# Mutating a nanobody against a DUF5615 domain-containing protein

This site on a bacterial DUF5615 domain-containing protein poses a problem of mixed chemistry. Aliphatic and aromatic side chains lie close to aspartates and polar amides, so a binder has to cover greasy surface without leaving charged or hydrogen-bonding groups stranded. Here a nanobody is mutated against it. All structures and binding effects are computed estimates, and none has been tested by experiment.

Target sequence: MLLDEDSQAKHLVSLLKMAGHDVWTINEAGIGGALDDVVLDYAAQQGRVLLTRNCDDFLDLHQATPTHAGILAVYQDAEPAKNMSYQAIEIAIGNLETSGVPITNQFIVLNQWNY

Starting nanobody: EVQLAESGGGLVEPGGSLRLSCAASGRIRFMLSAGWGRQAPGKQRELVATIALFEFIKYVDSVKGRFTISRDNAKNTVYLQMNSLKPEDTAVYYCNARYLNRNGLIEDSWGQGTQVTVSS

Predicted structure:
Amino acid sequence: MLLDEDSQAKHLVSLLKMAGHDVWTINEAGIGGALDDVVLDYAAQQGRVLLTRNCDDFLDLHQATPTHAGILAVYQDAEPAKNMSYQAIEIAIGNLETSGVPITNQFIVLNQWNY
Amino acid sequence: EVQLAESGGGLVEPGGSLRLSCAASGRIRFMLSAGWGRQAPGKQRELVATIALFEFIKYVDSVKGRFTISRDNAKNTVYLQMNSLKPEDTAVYYCNARYLNRNGLIEDSWGQGTQVTVSS
């Protein structure tokens, strides 16, 4: 799993690693500040699912070139109190993995999996 | 501003069937899930069936095997086939949609509700 620059909060990285995910951040990969197309290409080459809060930019990239290991997008809620916490993100990833839904080549709105 | 219009409620004998429909209209960038909740008098509303992307379907245990949720993406419509109805299924049934609005934000919308009454 690769976390983009907007998703690499230390607390979130810790939660995902404690849940058993193999987590890289853009800064750990040495491409901090890279354009979104470079970030997605790097994730695809490494076979890593990309976690992002930069949802619309990566949706556009997905629509242009849908071949990658998968994109998990976290959108904000119209009610800010319902915004996903870091723990909710970890829970949603687990629910997605348990569901058996394919992740490769998909743009997945992770908010749907917070149940 | 998604609008949800339910139909198909009514009075039915125990063991009977009803089919609920919910049509969605308005500005939707992306439909995440649709579903049905119900609220019996004096109780909180509960989600009973949901259908999400990739045909990911969930039911509460009390309706499994009796209710079937489906959708028609071309009509932006979701259906709830309710079979083997019991008096305890009596409630107002509300359509629910969870979607990405035009401002890029997640919203939950609920319809006005349709009464289902199961009585001999």

Numbering runs sequentially along each chain and follows no antibody scheme. All mutations are in the nanobody. Each trial is built on, and compared with, the reference, meaning the best design so far.

At the start, the nanobody's CDR1 loop meets target D56 and V109. CDR2 covers a patch that includes target V101, Q106 and W113, and CDR3 runs along the target loop from Y75 to A78.

## Trial 1: I28P

Q: Is binding gained or reduced with I28P?

A: Gained, by prediction, and this becomes the reference. Neither residue at this CDR1 position holds a contact with the target. Next door, however, nanobody R29 settles against target D56 and adds a salt bridge to D60. Nanobody F54 reaches target P102, while A52, R98 and E107 lose contacts. Proline restricts the backbone, so it may help by shaping the loop that presents R29.

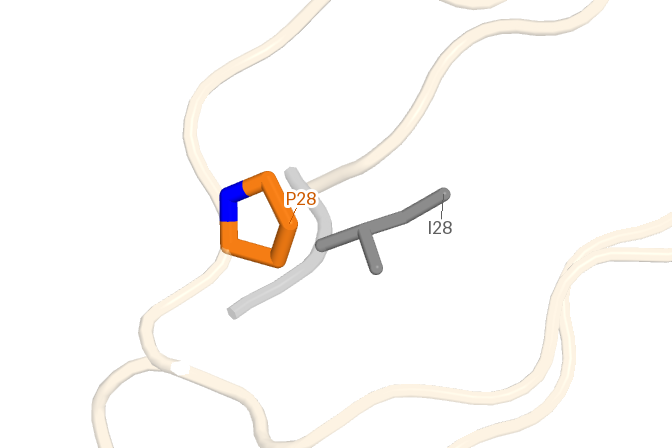
I28P, with no target residue near enough to draw; close-ups show old side chains in gray, new ones in orange and target residues in blue. Only one of the repeated predictions is pictured each time, with dashes for its possible hydrogen bonds; the text goes by what most predictions agree on, which may be fewer bonds.

## Trial 2: G104K

Q: Is the G104K variant a poorer binder than the reference?

A: No, it is predicted to be equivalent. The CDR3 glycine only grazes target D56, Y75 and Q76. Lysine rests against D56 but shows no salt bridge, despite the opposite charges. G104 stays.

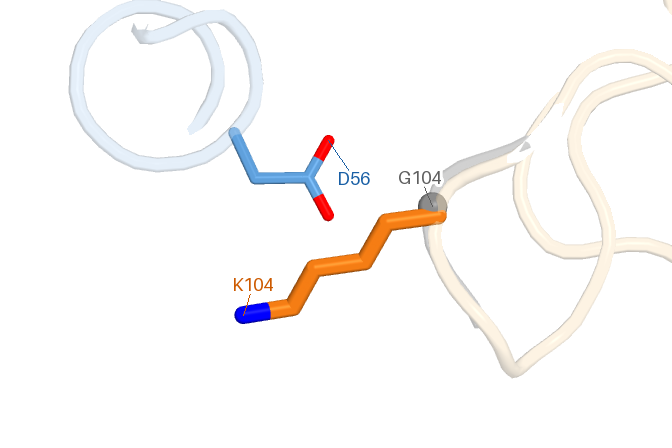
G104K with target D56.

## Trial 3: F56I and L100V

Q: Would the F56I, L100V variant bind more weakly than the reference, or more strongly?

A: More strongly, the prediction says, and both mutations are carried forward. In CDR2, phenylalanine lies against target S99, V101 and Y115, whereas isoleucine meets W113. In CDR3, valine keeps leucine's contact with target Y75. Nanobody F54 loses target P102, and nanobody R98 loses a salt bridge to D77. Smaller hydrophobic side chains may seat more easily here, but neither mutation can be credited separately.

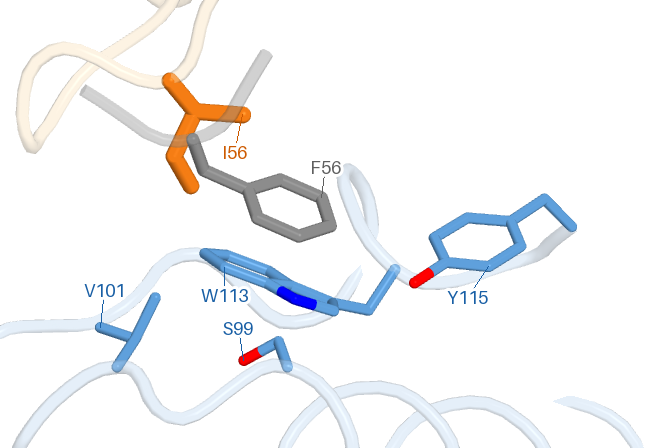
F56I with target S99, V101, W113 and Y115.

## Trial 4: N101D

Q: What is the expected binding outcome of N101D?

A: Probably unchanged binding. Neither the amide nor the acid at this CDR3 position keeps hold of the target, so the new charge presumably has little to act on. N101 stays.

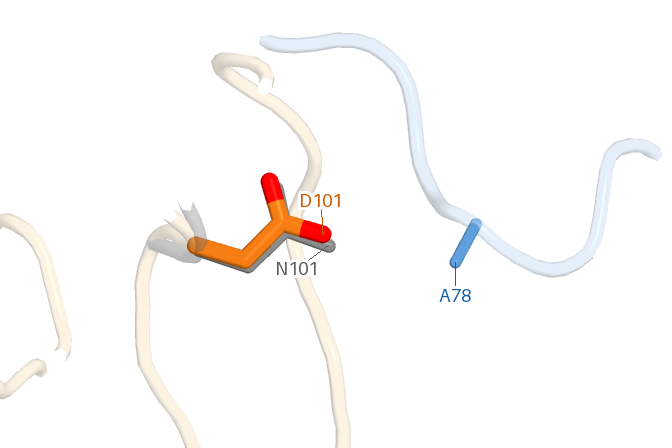
N101D with target A78.

## Trial 5: S33Y

Q: For binding, is S33Y an upgrade or a downgrade?

A: Neither; it is modelled as a sideways move. The CDR1 serine hydrogen-bonds to target Q112, while tyrosine finds no lasting partner. The pose adjusts: nanobody F30 gains target F107, the M31 backbone bonds to Q112, and L32 trades V109 for N111. Nanobody F54 loses target V101 and Q106. These changes may cancel out, and S33 stays.

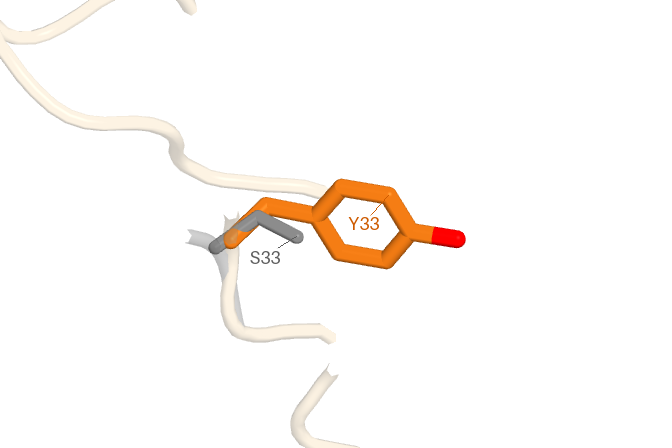
S33Y, with the old binder laid onto the new pose and no target residue near enough to draw.

## Trial 6: L105K

Q: Would L105K disrupt binding?

A: No, predicted binding looks undisturbed. The CDR3 leucine rests on target Q76 and A78, and lysine on D77 and A78. Lysine's long hydrocarbon stem may stand in for leucine, but no salt bridge appears. L105 stays.

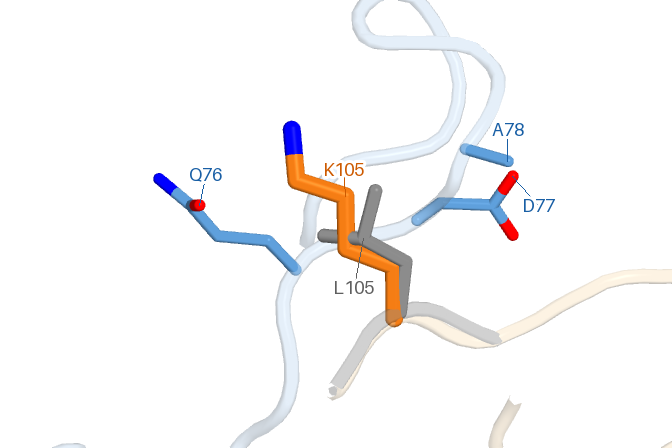
L105K with target Q76, D77 and A78.

## Trial 7: F30L

Q: Is binding gained or reduced with F30L?

A: Gained, according to the model, and this becomes the reference. The CDR1 phenylalanine touches target L59, Y75 and V109, whereas leucine sits against F107. Nanobody R98 also recovers its salt bridge to target D77. A smaller, flexible side chain may fit this hydrophobic patch better, even though it touches less of it.

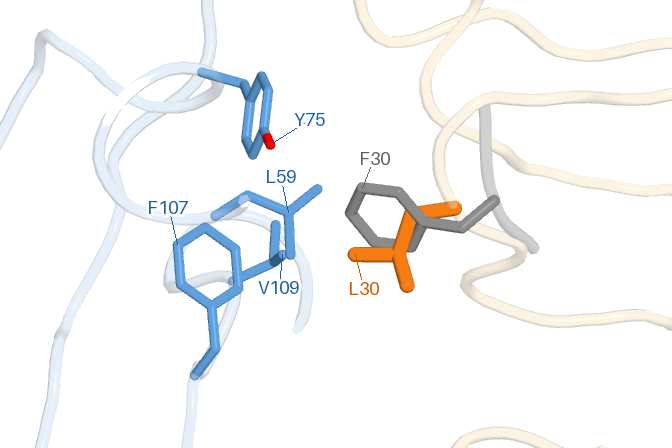
F30L with target L59, Y75, F107 and V109.

## Trial 8: S33R and F54D

Q: Is the S33R, F54D variant a poorer binder than the reference?

A: Yes, it is predicted to be far poorer and is dropped. In the reference, S33 just brushes target Q112, while F54 in CDR2 nestles among V101, Q106, I108 and W113. The variant cannot be placed reliably, so its contacts are unknown. Offering a carboxylate to that largely greasy patch is a plausible cause. Position 33 tolerates tyrosine, but arginine may still share the blame.

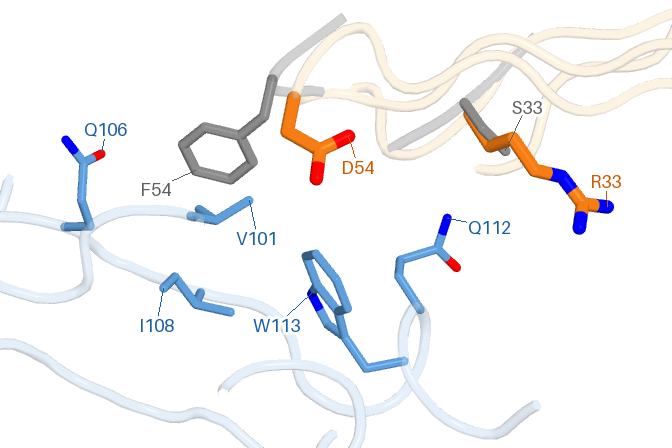
F54D and S33R laid onto the earlier design's pose, with target V101, Q106, I108, Q112 and W113.

## Trial 9: E55D

Q: Would the E55D variant bind more weakly than the reference, or more strongly?

A: Probably neither; the two are computed to be roughly equal. This CDR2 acid keeps its charge and engages the target at neither length. Nanobody R98 draws against target Q112 without evident benefit. E55 stays.

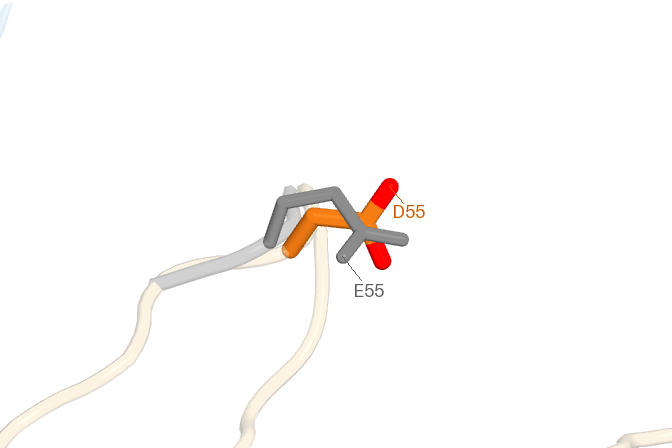
E55D, with no target residue near enough to draw.

## Trial 10: N103R

Q: What is the expected binding outcome of N103R?

A: Probably no change. Arginine could in principle pair with a target aspartate, but like the asparagine it forms no persistent contact from this CDR3 position. N103 stays.

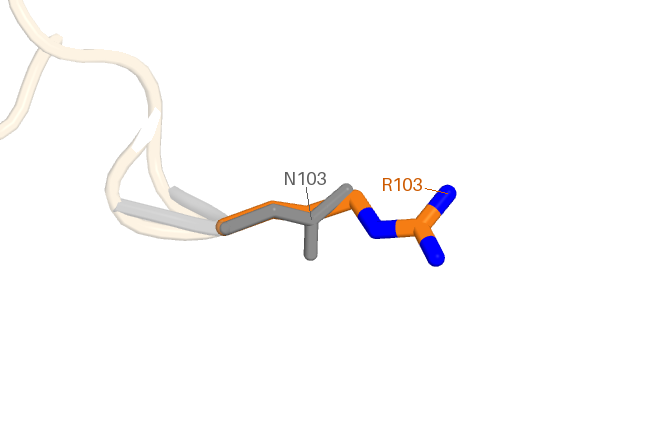
N103R, with no target residue near enough to draw.

## Trial 11: D108E

Q: For binding, is D108E an upgrade or a downgrade?

A: Neither, by prediction. Both acids at this CDR3 position only skim target K82. The salt bridge from nanobody R98 to target D77 disappears at no clear cost, which suggests that it is not essential. D108 stays.

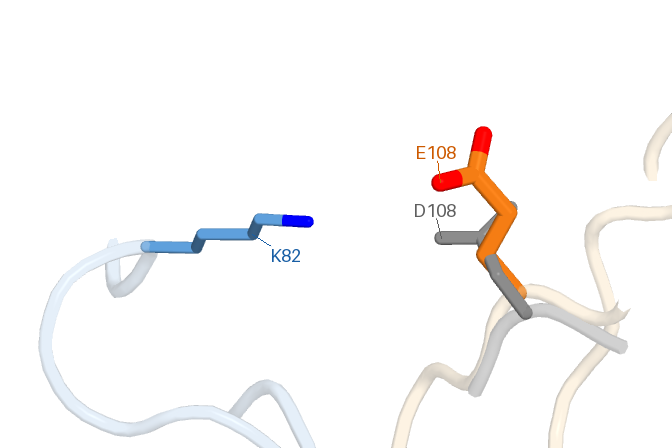
D108E with target K82.

## Trial 12: K58F

Q: Would K58F disrupt binding?

A: No, modelled binding holds steady. The CDR2 lysine has only a glancing contact with target Y115, and phenylalanine does not settle against that ring or any other residue. Nanobody R98 again leans on target Q112. K58 stays.

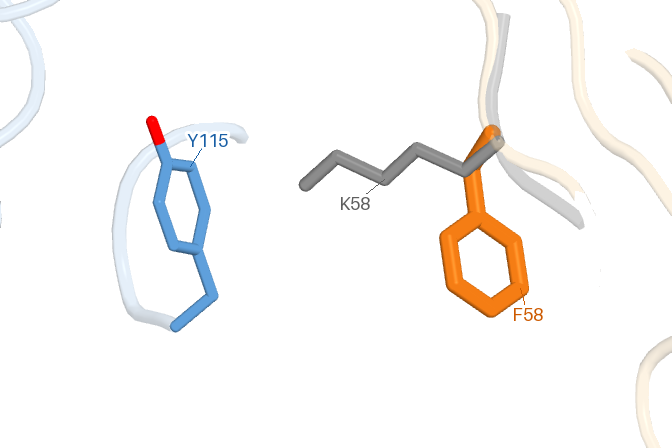
K58F with target Y115.

## Trial 13: I57T and R98E

Q: Is binding gained or reduced with I57T and R98E?

A: Reduced, in the prediction, so neither is kept. Position 57 in CDR2 stays off the target with either residue. In CDR3, glutamate preserves arginine's hydrogen bond to target Q112 but cannot form its salt bridge to D77. Nanobody F54 also loses target I108. Since the bridge seems dispensable in D108E, placing negative charge near D77 may be the greater problem, though an indirect effect of I57T remains possible.

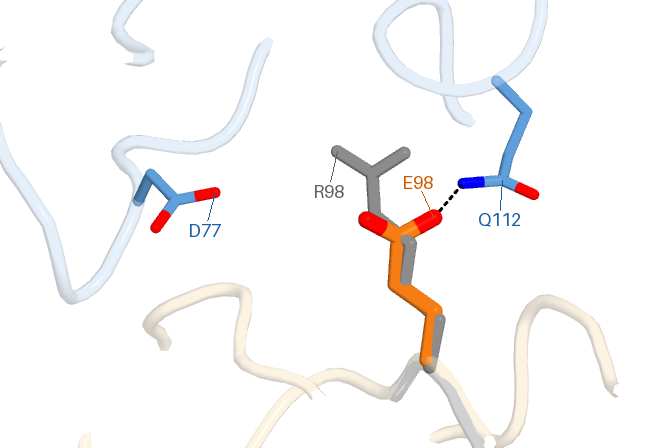
R98E with target D77 and Q112.

## Trial 14: L32T and I106E

Q: Is the L32T, I106E variant a poorer binder than the reference?

A: Yes, far poorer by prediction, and it is dropped. In CDR1, leucine lies against target V109 and Q112, while threonine retains only V109. In CDR3, isoleucine fits against target Y75, D77 and N111. Glutamate keeps the backbone hydrogen bonds to Q76 and A78 and adds a hydrogen bond to N111, but it loses Y75 and brings its charge close to D77. Nanobody R98 also loses its bond to target Q112. Charge repulsion and lost hydrophobic contact could both contribute, and the two mutations cannot be separated.

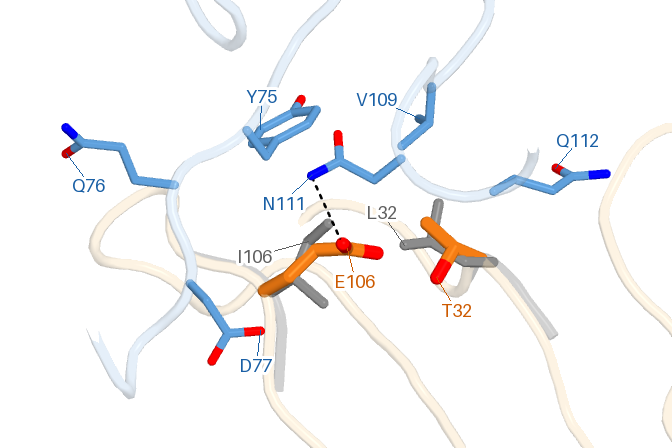
I106E and L32T with target Y75, Q76, D77, V109, N111 and Q112.

## Trial 15: M31F

Q: Would the M31F variant bind more weakly than the reference, or more strongly?

A: Most likely neither; the estimates are about level. Although its CDR1 neighbors both touch the target, position 31 makes no regular contact as methionine or phenylalanine. M31 stays.

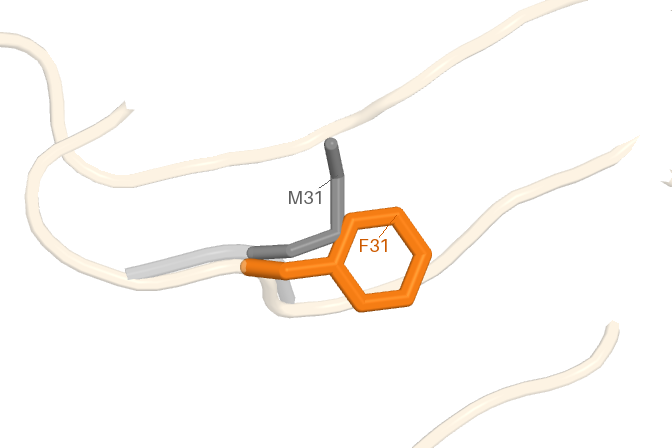
M31F, with no target residue near enough to draw.

## Trial 16: L32H

Q: What is the expected binding outcome of L32H?

A: Probably greatly diminished binding, so L32 stays. Histidine keeps leucine's contacts with target V109 and Q112 and adds a hydrogen bond to the Q112 backbone. Nanobody A52 and the L53 backbone also engage target Q112, while R98 loses its hydrogen bond there. The contacts alone do not explain so large a drop. A polar side chain may be costly to bury against V109, which would also fit the threonine variant.

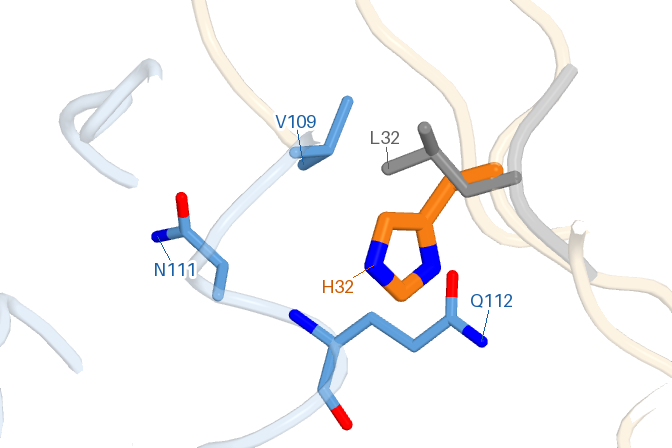
L32H with target V109, N111 and Q112.

## Trial 17: G104A

Q: For binding, is G104A an upgrade or a downgrade?

A: Neither; it is another predicted sideways move. Like glycine, alanine only brushes target D56, Y75 and Q76. Together with the lysine result, this suggests room for a side chain here but little reward for one. G104 stays.

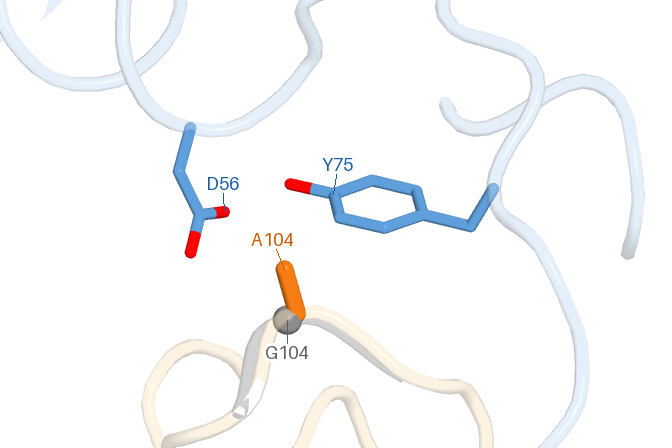
G104A with target D56 and Y75.

## Trial 18: V100F and E107H

Q: Would V100F with E107H disrupt binding?

A: Yes, predicted binding is severely disrupted, and both are dropped. In the reference CDR3, V100 sits against target Y75 and E107 only grazes A78. The variant has no dependable pose from which to read contacts. Phenylalanine may be too bulky for a space that accepts leucine and valine, but the histidine's role is unresolved.

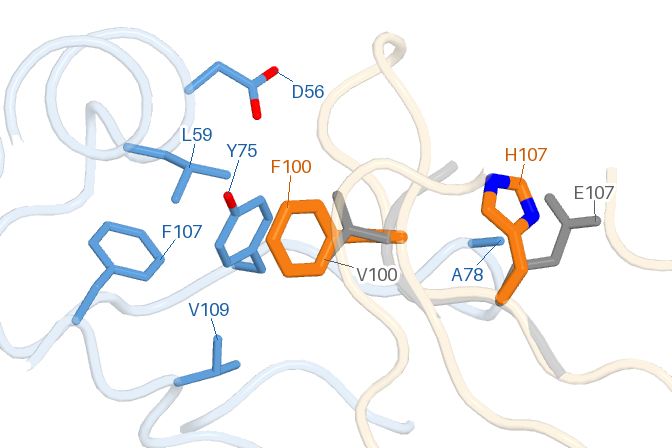
V100F and E107H with target D56, L59, Y75, A78, F107 and V109.

## The final design

The best design overall comes from trial 7 and carries I28P, F30L, F56I and L100V. It is predicted to bind far better than the starting nanobody, and its interface is modelled with confidence.

Final sequence: EVQLAESGGGLVEPGGSLRLSCAASGRPRLMLSAGWGRQAPGKQRELVATIALFEIIKYVDSVKGRFTISRDNAKNTVYLQMNSLKPEDTAVYYCNARYVNRNGLIEDSWGQGTQVTVSS

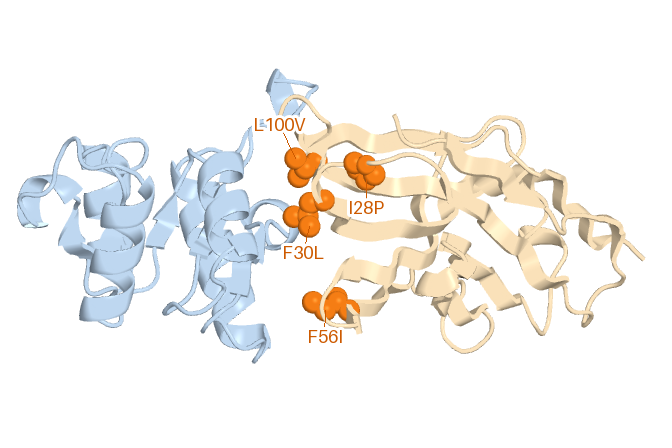
The final complex, with the target in pale blue, the binder in pale orange and side chains that differ from the start as orange spheres.

## What this target wants from a binder

The predictions favor compact aliphatic side chains at the main contacts: nanobody L30 against target F107, L32 against V109 and Q112, I56 against W113, V100 against Y75, and I106 against Y75, D77 and N111. The aromatic ring to keep is nanobody F54, which spans target V101, Q106, I108 and W113. The evidence for positions 54, 56, 100 and 106 comes from paired mutations and is less certain.

The favored designs meet the target's acids with arginine. Nanobody R29, perhaps positioned by P28, pairs with target D56 and D60, while R98 reaches D77 and hydrogen-bonds to Q112. The backbone of nanobody I106 bonds to target Q76 and A78.

The predictions argue most directly against histidine at nanobody position 32, and more tentatively against threonine there, acids at 54, 98 or 106, and an aromatic ring at 100. The substitutions tried at 31, 55, 58, 101, 103, 104, 105 and 108 make little computed difference. At this site, well-fitting hydrophobic side chains and compatible charges appear to matter more than extra contacts.